The target is a DUF5082 domain-containing protein from Coriobacteriaceae. Its site runs along helices bearing a mix of hydrophobic and charged side chains, and takes in a loop around target residues 52 to 63. All structures here are computed, and every verdict on binding comes from a prediction about the interface, with nothing measured.

Target sequence: MNQKKQELDAVQSERSQYMATAQRIGEIYDRLAQNKATVREKRDALNSFKDDEYAWFVGTQYDEAYRGSVQTVVGSYDTLIKLLDTNLDMLNNERRRYENKAYECDGLIGVLERGINYLGRSIQNLIN

Starting binder, 68 residues forming two helices: NKQLEKQRKTLKVAIDGAEFLIKQHEKNSKDHDSPKHKKYLKDIKELLEILKGYLAAVEEAMKEKKKN

This is the structural model for those sequences.
């Protein structure tokens, strides 16, 4: 009885830790997704500004090095967005992994609770 | 390991590019202070801070992996 109660408490604590980890991963996911959306927005603004700014700078020695640098930065942002997408997928998989561990704990909690209830009935029957 | 190094290199190139663009915009807009130029400069500076934050996080993660 007492040992099974201690096992139940330990499994319930472990379940709570898995769910807390999954929640933290979800919060990191949301923040990273917001940052990715911001990077995409700024990338699009820079690419659009490149076309407008070139026309505006025609009389001010706007040169090929500037245009090349803008194209390089836009390309680097596209590569970074792809890497962020990979990171978001990995975070989703890791969140699911911890949620599944918590679900497995739910099964064991049910088994331990039934075991405790049977032991309680057996003790009561012996007294009576 | 290889993924973190790839991210680190990509971030450094993006940071160098953003810093170059900021410098060029500040140089070219000294006498042409417009809301459009201010907005683009602000946008690039905000992106630079995001990229620097990501680089710091990647470098910290690489340091922890070496230690373990």

The starting design has no reliable pose on the target and serves as the first parent, the best design so far. Changes always refer to the binder, and target residues are labelled as such.

Round 1 tries K6L+L51R+Y54G, one change in the first helix and two in the second. Without a pose, the old residues have no assignable contacts. The variant comes out behind in the prediction. It cannot be placed reliably either, so contacts offer no explanation.

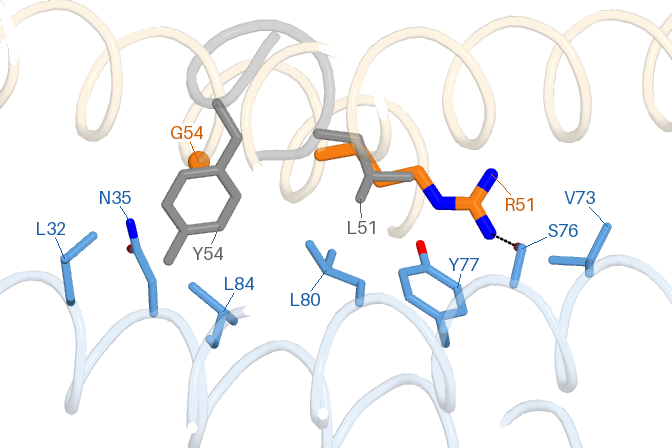
L51R and Y54G near target L32, N35, Y77 and L84, with old side chains gray, new ones orange and target residues blue. In every panel, a dashed line is a polar contact in that particular model; some don't hold up in repeat predictions, and the text doesn't count them.

Round 2 makes H32W in the connecting loop and I50A+A57G in the second helix, again with no known contacts to lose. Predicted affinity rises sharply, and this becomes the parent. A confident pose appears: W32 rests on target V58 and Y66, A50 meets target T38, and G57 grazes target I28 and L32. The indole may anchor the loop while the smaller residues let the helix approach, though their effects cannot be separated.

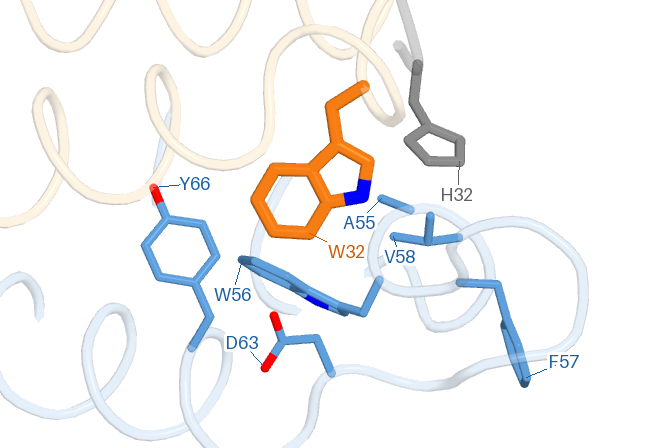
H32W near target V58 and Y66, with the old binder laid onto the new pose.

Round 3 is L47Y+A61S. In the second helix, L47 sits against target V39, K42 and Y77, while A61 brushes target I28 and L91. The modelled interaction gets weaker. S61 keeps its light contacts, but Y47 leaves target Y77 for R43, L46 and V73, and binder A14 loses its backbone hydrogen bond to target Y77. The larger ring may disturb the fit between the helices.

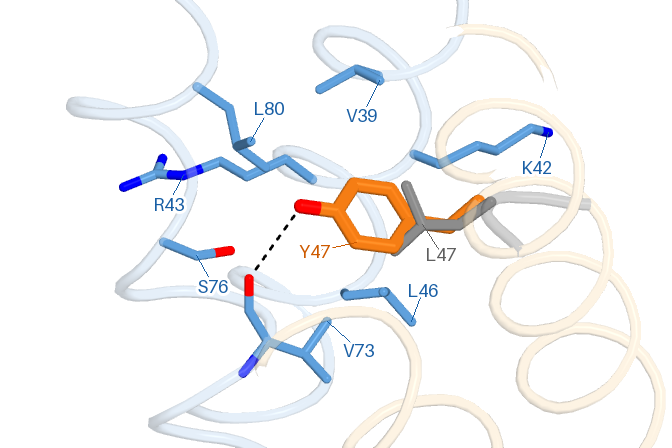
L47Y among target V39, K42, R43, L46 and V73.

Round 4 combines K6L+G17W+K39M. In the first helix, K6 skims target L83 and G17 skims target V73 and Y77; K39 has no lasting contact. This design is predicted to bind much worse. L6 lies on target L83, W17 on target V73, and M39 stays free. Binder W32 and Y40 lose contact with target Y66 and L46 respectively, suggesting that tryptophan wedges the surfaces apart.

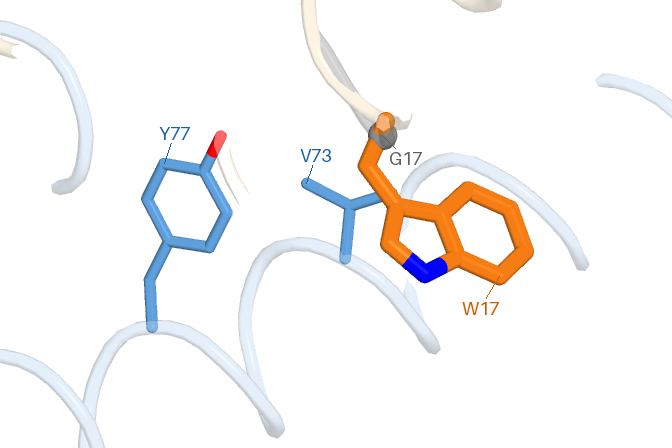
G17W beside target V73 and Y77.

Round 5 tests Y40F+E64V in the second helix. Y40 nestles among target L46, F49, Y66 and V70, and E64 forms a salt bridge with target R24. Predicted affinity is higher, and both changes carry forward. F40 keeps the same neighbours, while V64 gives up the bridge to lie against target I25. Shedding a hydroxyl in a greasy pocket could help, as could the new nonpolar contact.

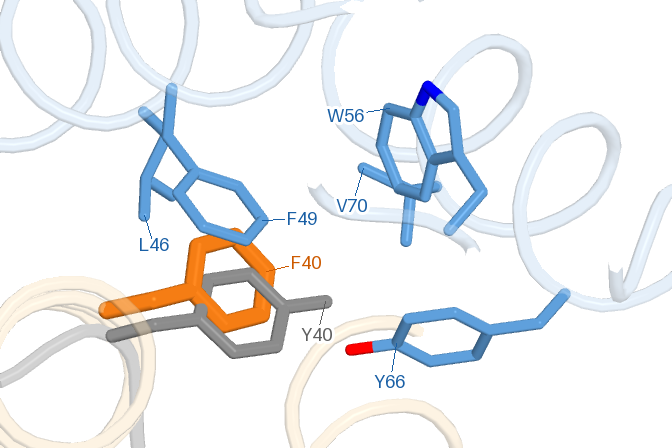
Y40F among target L46, F49, Y66 and V70.

Round 6 introduces L4W+L51Q+Y54D. L4 grazes target N87 and L51 touches target V39. Y54 packs against target L32, N35, K36 and L84, hydrogen bonding to target N87 and the L84 backbone. Predicted affinity falls steeply, and no reliable pose remains. Aspartate has neither tyrosine's surface nor its reach, making Y54D the leading suspect.

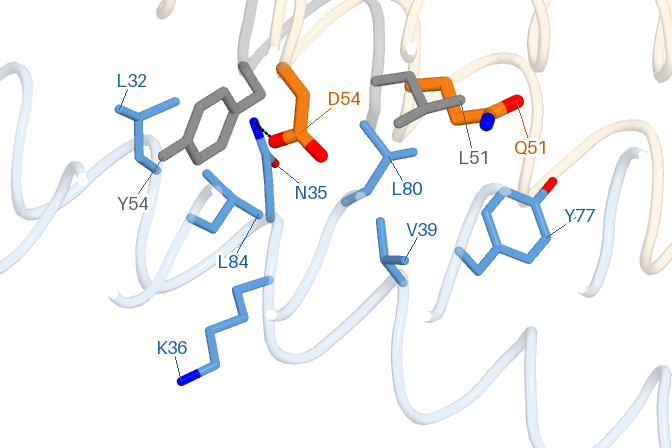
Y54D and L51Q near target L32, N35, K36, V39 and L84.

Round 7 makes D43Y+A50Q in the second helix. D43 pairs with the positive charge of target K42, and A50 lies against target N35 and T38. The variant comes out far behind in the prediction and loses its pose. Both replacements are larger, so crowding is plausible, and the salt bridge is also forfeited.

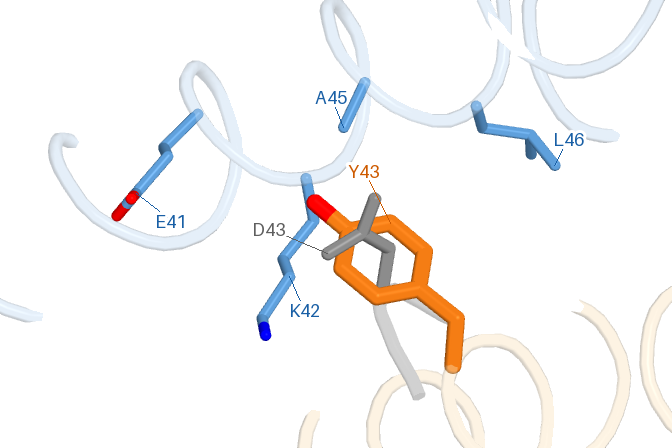
D43Y near target E41, K42, A45 and L46.

In round 8, G17F+L47K replaces the glycine near target V73 and Y77 and the leucine against target K42 and Y77. The modelled interaction gets much weaker. No trustworthy placement emerges. Position 17 again receives a ring where space seems scarce, and K47 would bring like charge toward target K42.

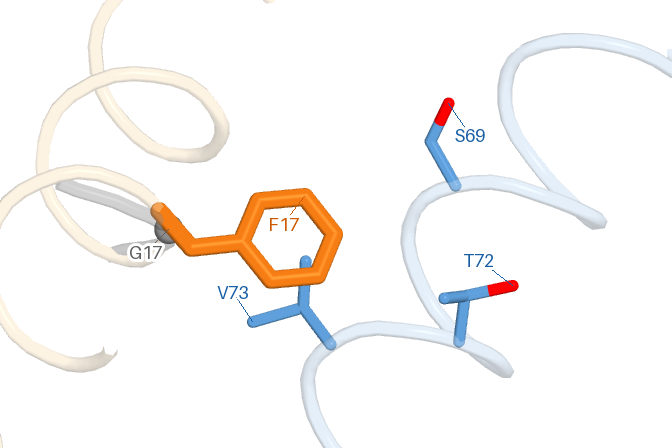
G17F near target S69, T72 and V73, with the variant laid onto the earlier design's pose.

Round 9 brings Q7L+K27R+N28V in the first helix and K63E in the second. Q7 touches target L83 and N87; the others have no persistent partners. Predicted affinity rises, giving a new parent with all four changes. L7 keeps the same neighbours with a more hydrophobic side chain, R27 forms a salt bridge with target D63, and V28 covers target V58 and Y66, taking over the latter from binder W32. E63 remains free. The added nonpolar surface and charge pair may share the credit.

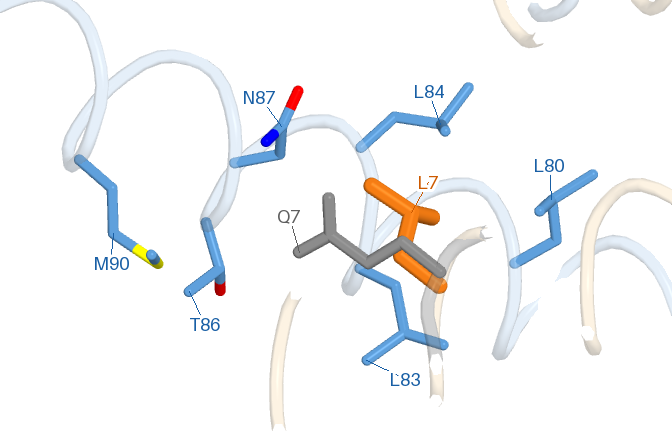
Q7L near target L80, L83, L84 and N87.

Round 10 tries L11W+L47Y. L11, in the first helix, rests on target L80, and L47 on target V39, K42 and Y77. Predicted affinity is far lower. The pose is lost, whereas it survived L47Y in round 3, so the bulk of W11 may be an additional problem.

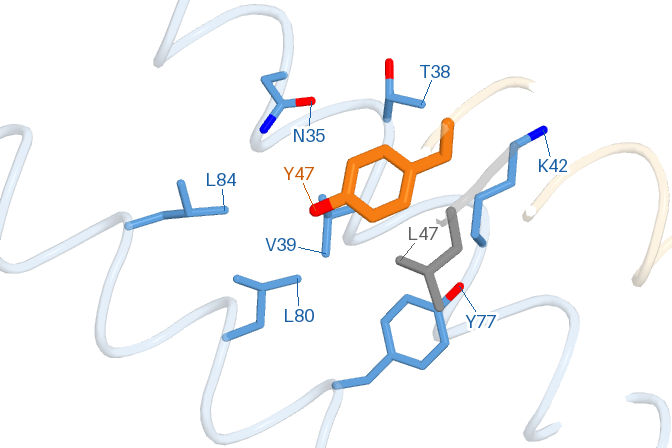
L47Y near target T38, V39, K42 and Y77.

Round 11 is T10V+D43N+A50G. T10, in the first helix, touches target L80 and L83, D43 bridges to target K42, and A50 meets target N35 and T38. Predicted affinity holds about level, and the parent stays. V10 retains target L83, N43 lies against target K42 and L46 without a salt bridge, and G50 only brushes the surface. The bridge appears dispensable, which points toward size as the trouble in round 7.

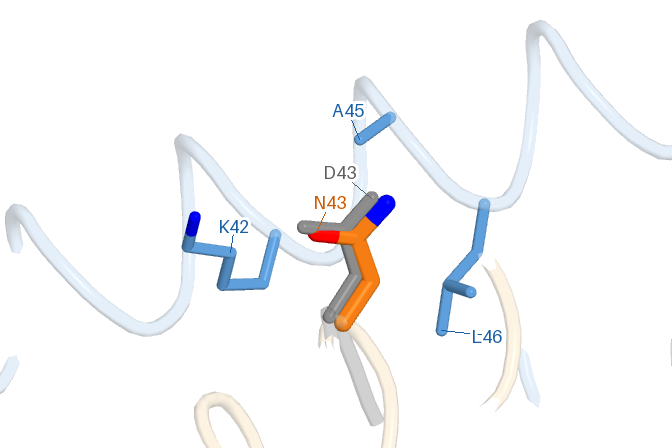
D43N beside target K42, A45 and L46.

Round 12 pairs L21A+K36M. L21 spans target S69, V70 and V73 from the first helix, while K36, in the second, forms a salt bridge with target D52. The pair is predicted to bind worse. A21 reaches only target S69, and M36 settles against target F49, E53 and W56. Binder A14 and A18 also lose their backbone hydrogen bonds to target Y77. The new packing apparently fails to repay these losses.

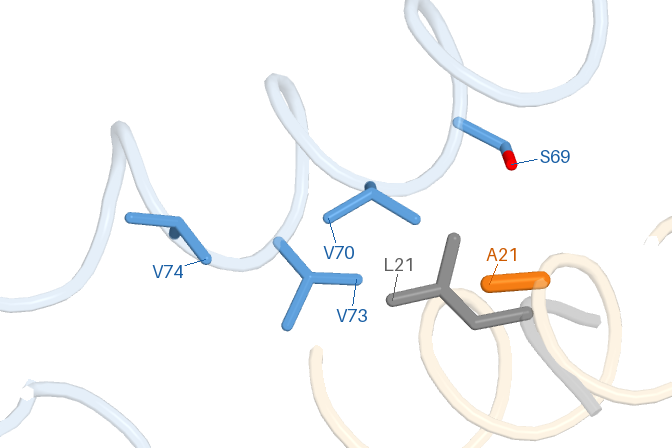
L21A facing target S69, V70, V73 and V74.

Round 13 combines L7M+A18L+Y54E+E60R. L7 touches target L83 and N87, the A18 backbone bonds to target Y77, and Y54 fills its niche around target L32 and L84. E60, late in the second helix, bridges to target R24 and R31. Predicted affinity drops heavily, with no dependable pose. Losing the tyrosine, turning a positive charge toward arginines and crowding position 18 are all plausible causes.

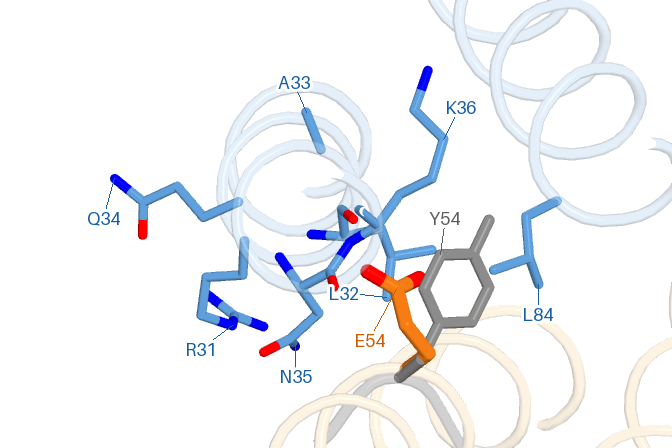
Y54E near target L32, N35, K36 and L84, with the variant laid onto the earlier design's pose.

Round 14 tests Q3R+L47I. Q3, near the N terminus, touches target M90, and L47 lies on target V39, K42 and Y77. The modelled interaction is essentially unchanged, so neither is kept. R3 still meets target M90, and I47 trades target V39 for L46. An aliphatic residue of equal size seems to fit, although binder A14 loses its hold on target Y77.

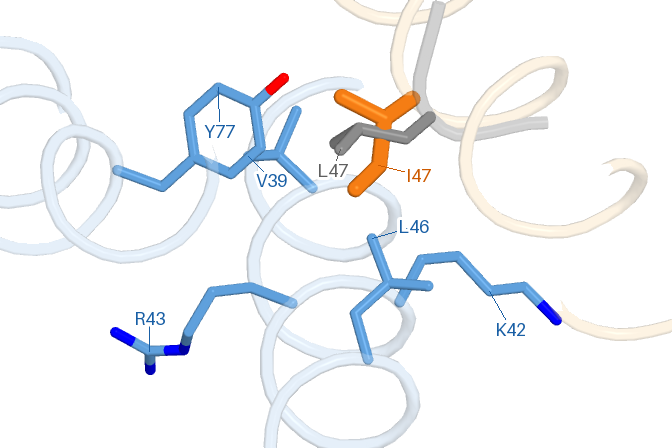
L47I among target V39, K42, L46 and Y77.

Round 15 makes L7Y+K36R+F40L+E60L. L7 lies on target L83 and N87, K36 pairs with target D52, F40 occupies the pocket by target F49, and E60 pairs with target R24 and R31. This variant is predicted to bind far worse. It has no credible pose to inspect; the bulkier Y7 and the loss of E60's charge are candidate causes.

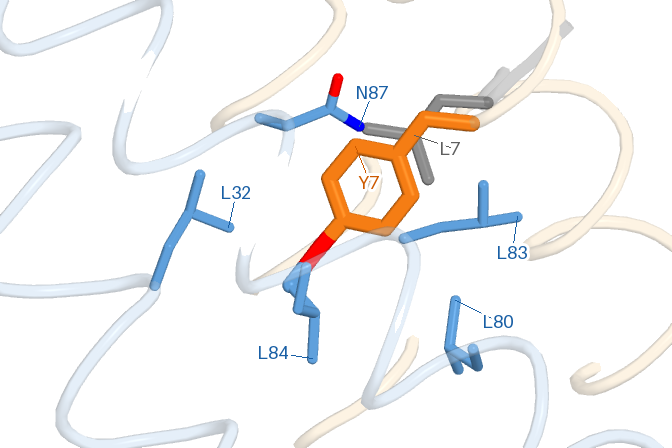
L7Y near target L80, L83, L84 and N87.

Round 16 tries F40L+L47I+N68Q. F40 contacts target L46, F49, Y66 and V70, and L47 contacts target V39, K42 and Y77. The terminal N68 hydrogen bonds to target T21 and touches target Y98. The prediction shows no real difference, and the parent stands. L40 keeps target L46 and F49, I47 keeps target K42 and Y77, and Q68 keeps target Y98. F40L alone is therefore unlikely to explain round 15.

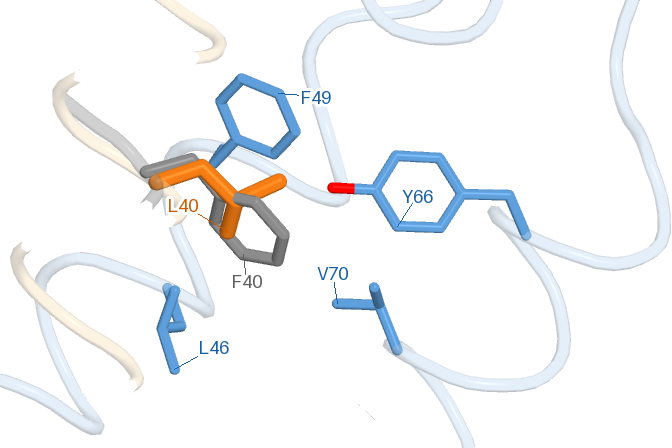
F40L among target L46, F49, Y66 and V70.

Round 17 applies K39Q+F40M+K67N to the second helix. K39 grazes target A45, F40 sits in its pocket, and K67 has no regular partner. Predicted affinity barely moves, leaving the parent in place. M40 meets target F49, W56, Y66 and V70, while Q39 and N67 make no lasting contact. The pocket seems to need hydrophobic surface more than a ring.

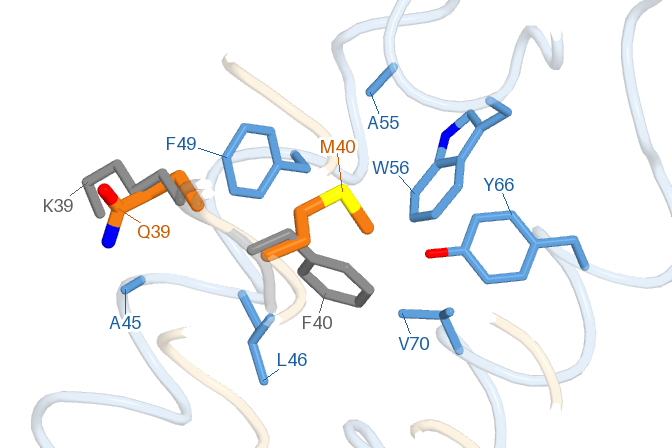
F40M and K39Q near target A45, F49, W56, Y66 and V70.

Round 18 is Q24E+K36R. Q24, in the first helix, lies against target Y66, and K36 bridges to target D52. The variant comes out level in the prediction and is not adopted. E24 keeps its contact, and R36 preserves the bridge while adding contact with target F49 and Y54. Either positive residue appears to serve, leaving L7Y and E60L the likelier culprits in round 15.

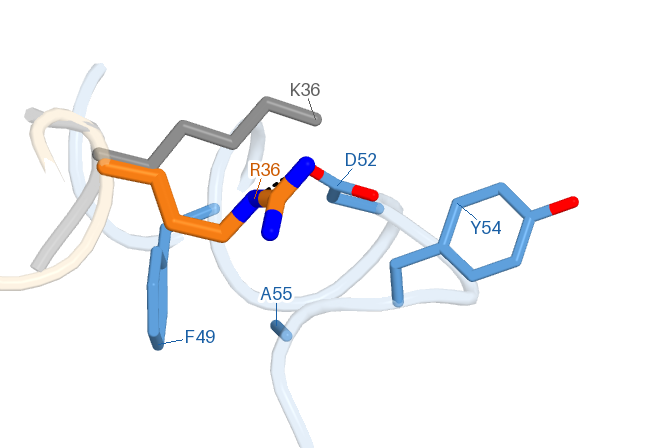
K36R near target F49, D52 and Y54.

Round 19 combines A14W+F20T+L47F+Y54E. In the first helix, A14 packs and hydrogen bonds with target Y77, and F20 touches target S69. L47 also meets target Y77, and Y54 holds its niche by target L32, L84 and N87. The modelled interaction weakens greatly. The binder shifts: W14 takes over much of the tyrosine's niche, F47 moves to target N35 and L80, E54 pairs with target R31, and T20 loses contact. Large rings at 14 and 47, with no tyrosine at 54, probably cannot support the parent's alignment.

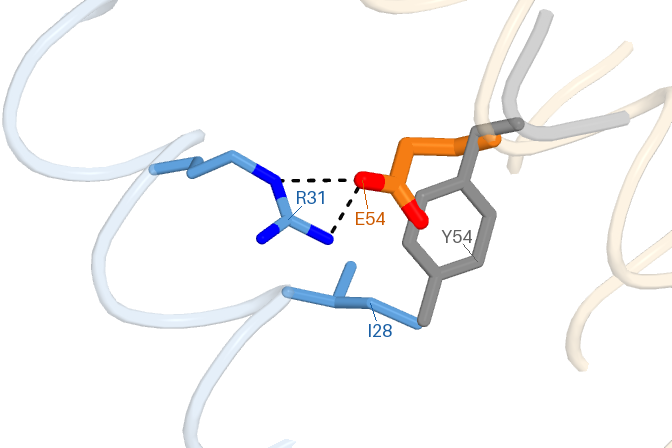
Y54E near target I28 and R31, with the old binder laid onto the new pose.

The best design is the parent from round 9, with a confident modelled interface and far higher predicted affinity than the start. It carries Q7L+K27R+N28V+H32W+Y40F+I50A+A57G+K63E+E64V.

Final sequence: NKQLEKLRKTLKVAIDGAEFLIKQHERVSKDWDSPKHKKFLKDIKELLEALKGYLAGVEEAMEVKKKN

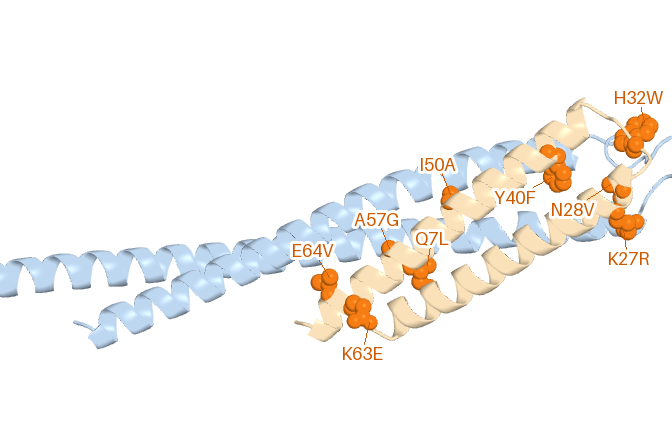
The final complex, with the target pale blue, the binder pale orange and side chains that differ from the start as orange spheres.

The predictions favor two closely fitted helices with hydrophobic contacts along their length, though changes came in groups and individual roles remain inferences. Binder Y54 offers both packing and hydrogen bonds around target L32, L84 and N87. Position 40 takes phenylalanine, leucine or methionine against target F49, and position 47 takes leucine or isoleucine against target Y77. Leucines at 7, 11 and 21 cover target L83, L80 and V70/V73, while V28 and W32 cover target V58, and V64 meets target I25.

Around that core, the predictions favor a negative charge at binder position 60 for target R24 and R31, lysine or arginine at 36 for target D52, and arginine at 27 for target D63. Binder positions 14, 17, 18, 50 and 57 are small in the best design. The things to avoid are bulk at 14, 17, 18 or 50, aromatic rings at 7, 11, 43 or 47, lysine at 47, trimming L21, and giving up Y54 or E60.